Nanobody design against Immunity protein 22

The target was Immunity protein 22 from Hymenobacter.

Target sequence: MANYMQVNVAELSWEEVKEHIYTLDGSLPDTYVLDVNCDDWYMWVDFINTNYKVVFRYTNEQEHEKIDFAAVLECWNNVDAENWPLARIFVGDIQIRCFFLAEDIIDGDIDPREFKKPDDHLQLIHYLTSISKLLGKQVVVLSEGTRIEDNNRFNPEPLLTIQQGGIWTSEYWL

Starting nanobody, numbered sequentially along the chain: EVQLVESGGGLVQAGGSLRLSCVASGIDYSVDSMAWYRQPPGNERDWVATILDQLIMYADSVKGRFTVSRDNAKNTLYLQMNSLEPEDTATYYCWDYDNKIWGQGTLVTVSS

All structures here were computed, and every effect on binding was predicted from them rather than measured.

1. We begin with S33P, D53G and D98E, for which the predicted effect on binding was strongly unfavorable. In the starting design, our first baseline, binder Asp53 formed a salt bridge with target Lys133, while binder Asp98 hydrogen-bonded to target His126 and binder Ser33 grazed it. Glycine could not keep that bridge, but the mutant had no reliable pose, so the cause remained open.

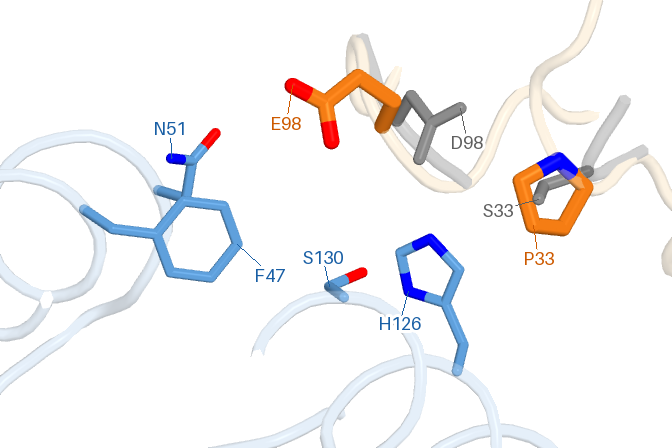
D98E and S33P, laid onto the earlier pose near target Phe47, Asn51, His126 and Ser130, with old side chains gray, new ones orange and target residues blue. Each close-up shows one of several predicted models, with close polar atoms joined by dashes; the text follows the consensus of the predictions, so the two can differ.

2. Carrying D53R, M57A and Y97P, the binder was predicted to interact far more weakly than the baseline. No dependable pose emerged. Arginine may have been repelled by target Lys133, and the other replacements removed side chains that had rested on target His121 and Leu122 (Met57) and His126 (Tyr97).

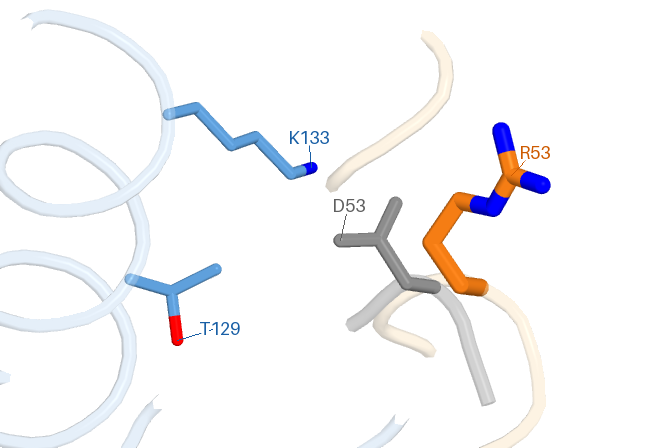
D53R, laid onto the earlier pose beside target Thr129 and Lys133.

3. For L52I, Y58R and D98H, the computed change in binding was an increase. Binder Ile52 kept leucine's contacts with target Ile125 and His126 and added Thr129, perhaps because its branching suited that helix. Binder His98 gave up the hydrogen bond to His126, but binder Ser33 made one instead, and binder Lys100 bonded to the backbone of target Asn51. Position 58 made no steady contact before or after. Credit could not be divided, and all three replacements entered the baseline.

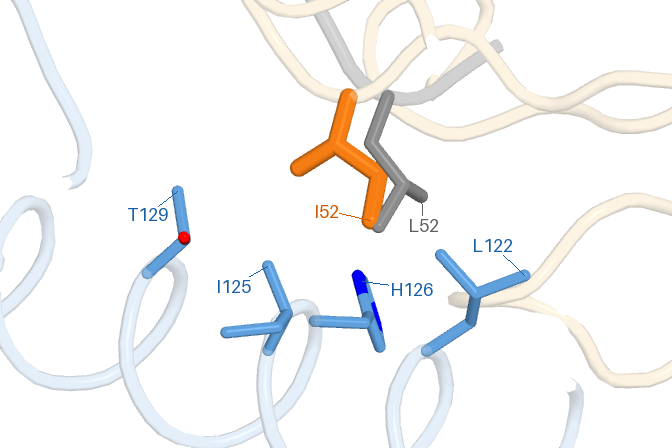
L52I among target Leu122, Ile125, His126 and Thr129.

4. With D53L set against the baseline, the predicted advantage went to the mutant. By now binder Asp53 only brushed target Thr129 and Lys133. Leucine packed against target Thr129, Gly166 and Ile167, and neighboring binder Gln54 gained hydrogen bonds to the backbone of target Val9 and Ile167. This single replacement suggested that nonpolar packing served the site better than a loosely engaged charge. It was kept.

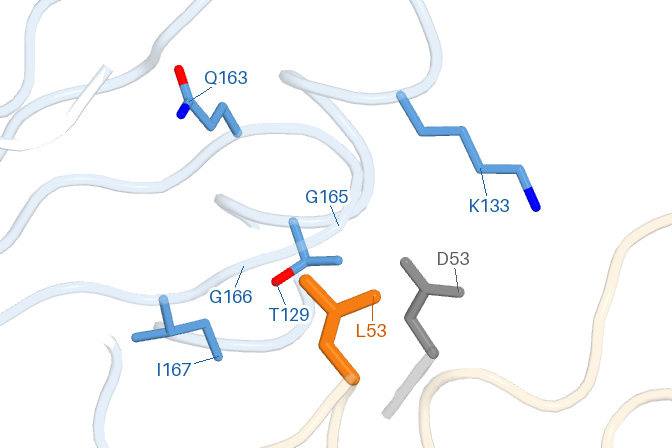
D53L with target Thr129, Lys133, Gly166 and Ile167.

5. It seemed that Y29S, L53D and R58Y left predicted affinity lower. Binder Asp53 recovered its salt bridge with target Lys133, but leucine's packing and the Gln54 bonds disappeared. Binder Arg58 had meanwhile paired with target Glu11, a link tyrosine could not keep. Position 29 had no stable contact either way. The restored bridge apparently did not repay these losses.

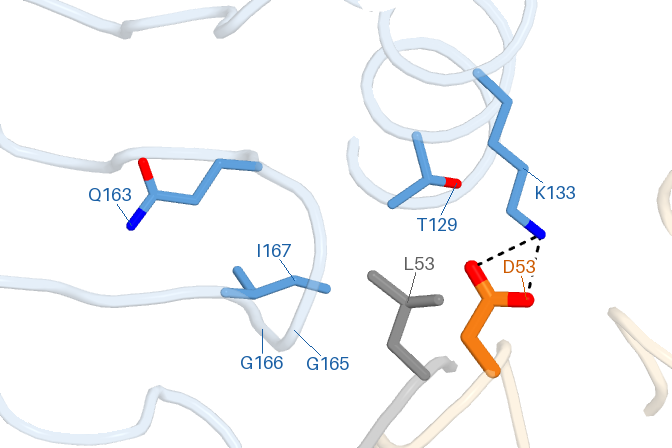
L53D with target Thr129, Lys133, Gly166 and Ile167.

6. Next came S30W, L55Y and I56L, and the prediction for binding was favorable. Binder Trp30 lay against target Lys133, which serine had scarcely reached. Binder Tyr55 kept leucine's contacts with target Glu11, Leu12 and Ile167, added Val9 and Ile125, and hydrogen-bonded to His121. Binder Leu56 preserved backbone hydrogen bonds with target Ala10 and Leu12. Elsewhere, binder Tyr97 gained a hydrogen bond to target Asp119, while binder Leu53 let go of Gly166 and Ile167. The larger aromatic side chains plausibly helped, though neither was tested alone. This mutant became the baseline.

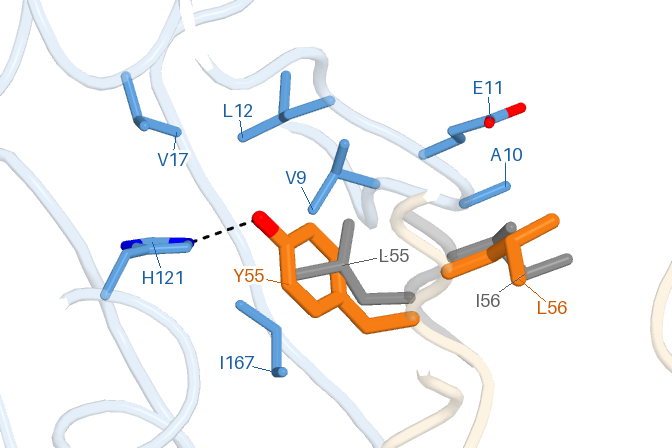
L55Y and I56L near target Val9, Ala10, Glu11, Leu12, His121 and Ile167.

7. With I52Y, L53Q and Y97F, the modelled interaction was much weaker than the baseline's, and no pose could be trusted. Binder Ile52 had fitted against target Leu122, Ile125, His126 and Thr129, where tyrosine may have been too bulky. Glutamine made position 53 polar, and phenylalanine lacked the hydroxyl that bonded to target Asp119.

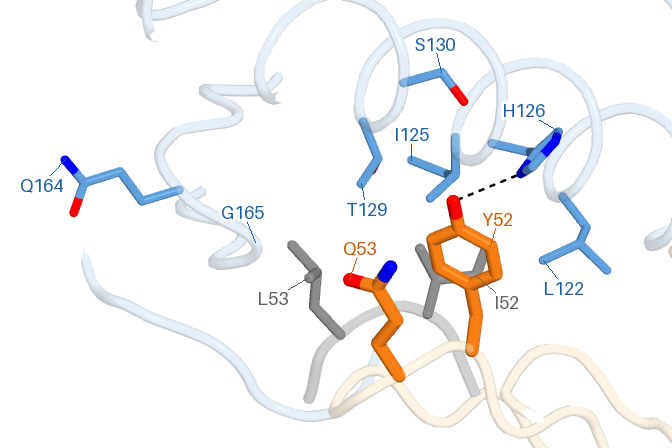
I52Y and L53Q near target Leu122, Ile125, His126 and Thr129.

8. For S33N, L56I and Y97D, predicted binding fell sharply. Binder Asn33 held target His126 as serine had, while binder Ile56 lost the backbone bond to target Leu12. Binder Asp97 surrendered tyrosine's bond to target Asp119 and nearly all its packing on Leu122, Gln123 and His126. Exchanging that ring for a short acid near another acid seemed the likeliest cause.

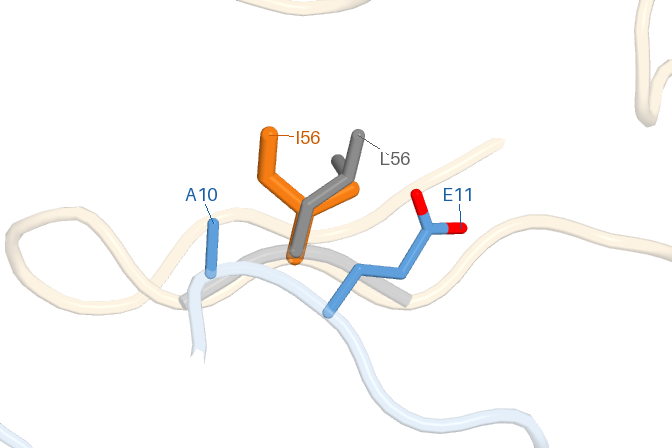
L56I beside target Ala10 and Glu11.

9. Between Y97R and the baseline, the prediction favored the baseline by a wide margin. Notice that binder Arg97 formed a salt bridge with target Asp119 and still lay on Leu122 and His126. But it lost target Gln123, and binder Met57 lost target Ser13 and Trp14. A complementary charge, it appeared, could not substitute for tyrosine's flat ring and hydroxyl.

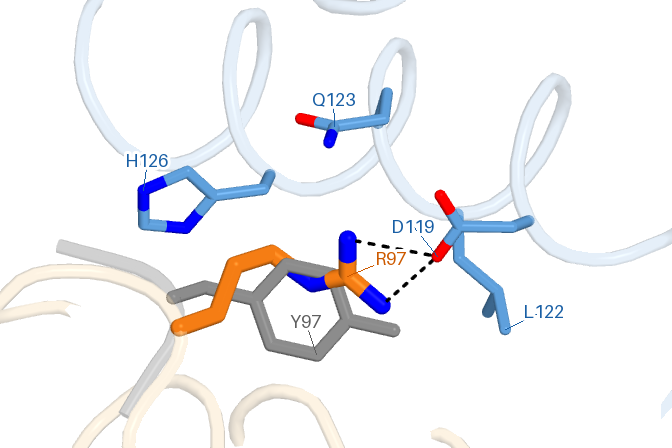
Y97R with target Asp119, Leu122, Gln123 and His126.

10. S33R, T50A and L56E appeared to leave predicted affinity far lower. Without a credible pose, we could only speculate. Arginine may have crowded target His126, alanine offered less surface to target Leu122 than threonine, and glutamate put a like charge beside target Glu11.

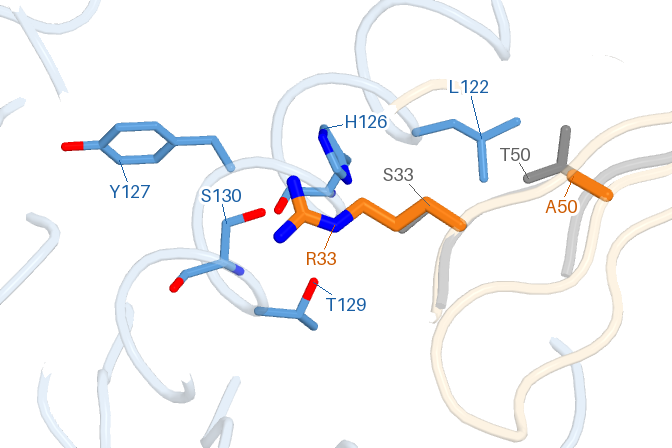
S33R and T50A, laid onto the earlier pose near target Leu122, His126 and Thr129.

11. For L53N, Y55F and Y97F, the computed verdict on binding was very unfavorable. Binder Asn53 traded packing on target Thr129 for a hydrogen bond to Lys133. Binder Phe55 lost the bond to target His121, along with packing there and on Val9 and Ile125. Binder Phe97 kept its packing but lost the bond to target Asp119. The tyrosine hydroxyls probably mattered, although the change at 53 confounded that reading.

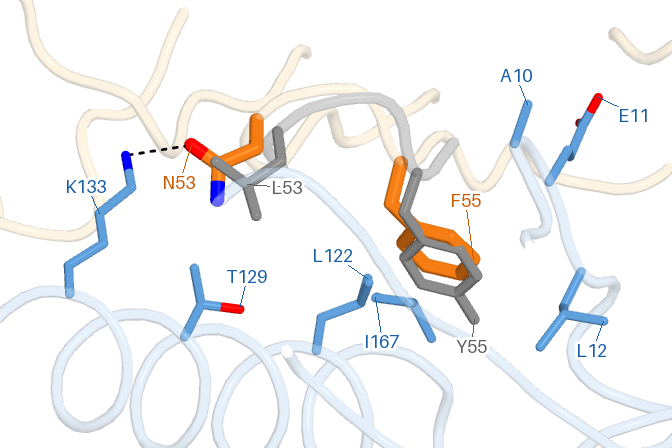
Y55F and L53N near target Glu11, Leu12, Thr129, Lys133 and Ile167.

12. Bearing Y55R, L56K and Y97S, the nanobody was expected to hold the target far more weakly than the baseline, and its placement was uncertain. Both of these well-packed tyrosines were gone, and positive charges near target Glu11 apparently offered no rescue.

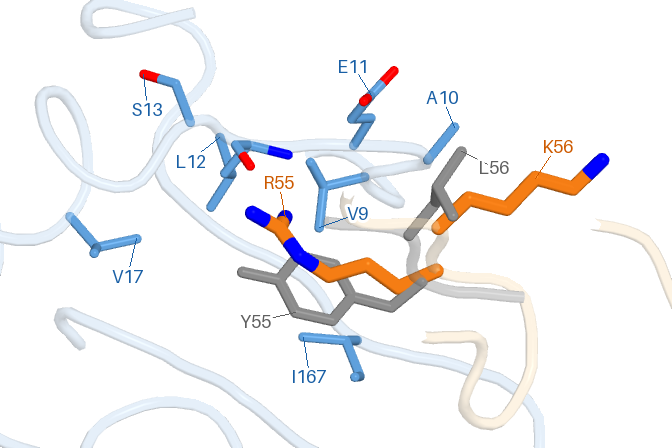
Y55R and L56K, laid onto the earlier pose along target Val9 to Ser13.

13. With W30Y, Y55D and H98N, computed binding showed a large decrease, and the pose shifted. Binder Tyr30 did not hold target Lys133, and binder Asn98, like histidine, made only glancing contact. Binder Asp55 hydrogen-bonded to target Asn8 and the Ile167 backbone but lost the ring's packing, while binder Leu56 lost its bond to target Ala10. Tyr55 may have been anchoring this part of CDR2.

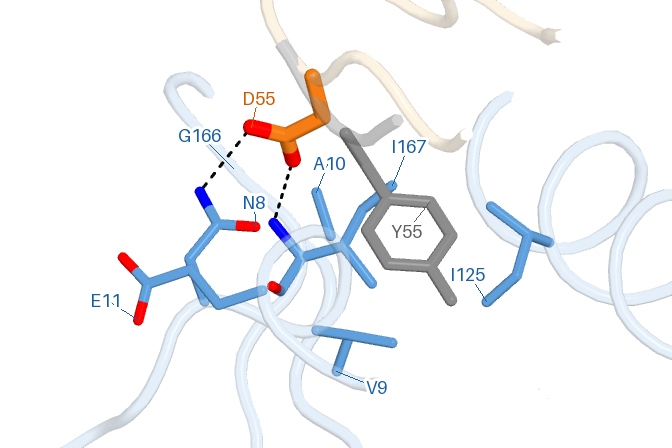
Y55D near target Asn8, Val9, Ala10 and Ile167.

14. Comparing W30L, S33A and Y97R with the baseline, the predicted advantage lay heavily with the baseline. Binder Leu30 lost target Lys133, and binder Ala33 touched target His126 without hydrogen-bonding. Binder Arg97 again paired with target Asp119, with less packing than tyrosine. Since Y97R alone had been so costly, the other replacements could not be judged.

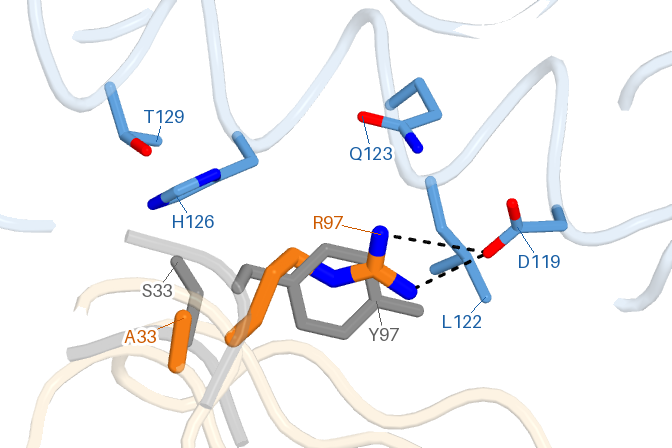
Y97R and S33A with target Asp119, Leu122, Gln123, His126 and Thr129.

15. L56I seemed to leave predicted affinity about where it was. Binder Ile56 kept its packing on target Glu11 and its backbone bond to Ala10, but lost the one to Leu12, while binder Met57 gained target Pro118. This tolerance pointed toward the other replacements in mutant 8. The baseline stayed unchanged.

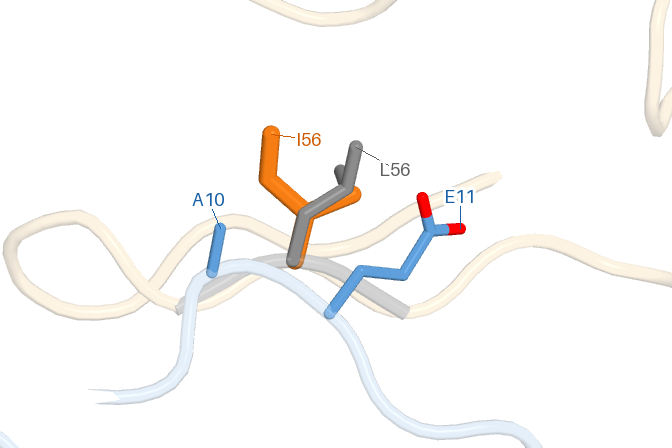
L56I beside target Ala10 and Glu11.

The best design was therefore mutant 6, carrying S30W, L52I, D53L, L55Y, I56L, Y58R and D98H. It had a confidently modelled interface and was predicted to bind far better than the start.

Final sequence: EVQLVESGGGLVQAGGSLRLSCVASGIDYWVDSMAWYRQPPGNERDWVATIILQYLMRADSVKGRFTVSRDNAKNTLYLQMNSLEPEDTATYYCWDYHNKIWGQGTLVTVSS

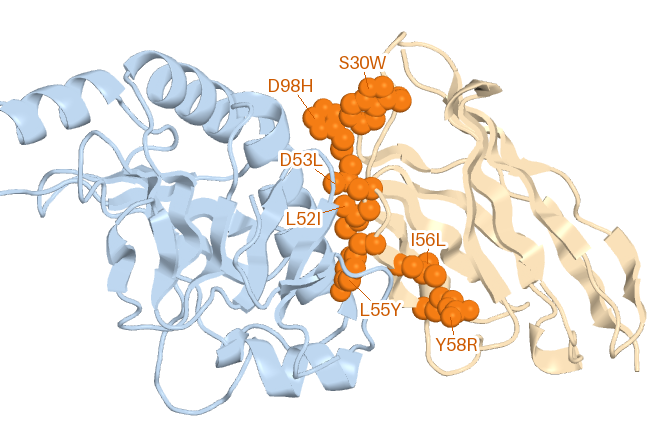
The final complex, with the target pale blue, the binder pale orange and side chains that differ from the start as orange spheres.

So what did this target want? The predictions favored covering its helix from Pro118 to Lys133 with largely nonpolar side chains: binder Trp47, Thr50 and Met57 around target Leu122, a branched aliphatic residue at binder position 52, and leucine at 53. They favored tyrosine at binder positions 55 and 97, each supplying a ring for packing and a hydroxyl, for target His121 and Asp119 respectively. Along the target's Ala10 to Leu12 loop, binder position 56 paired through its backbone and accepted leucine or isoleucine. Supporting contacts, never tested singly, came from binder Ser33 on target His126, binder Arg58 on target Glu11, and binder Trp30 and Asp32 on target Lys133.

The predictions argued against trading packing for charge at binder positions 53 and 97, even where a salt bridge formed. Every mutant that gave up Tyr55 or Tyr97 fared far worse, though only Y97R was tested alone.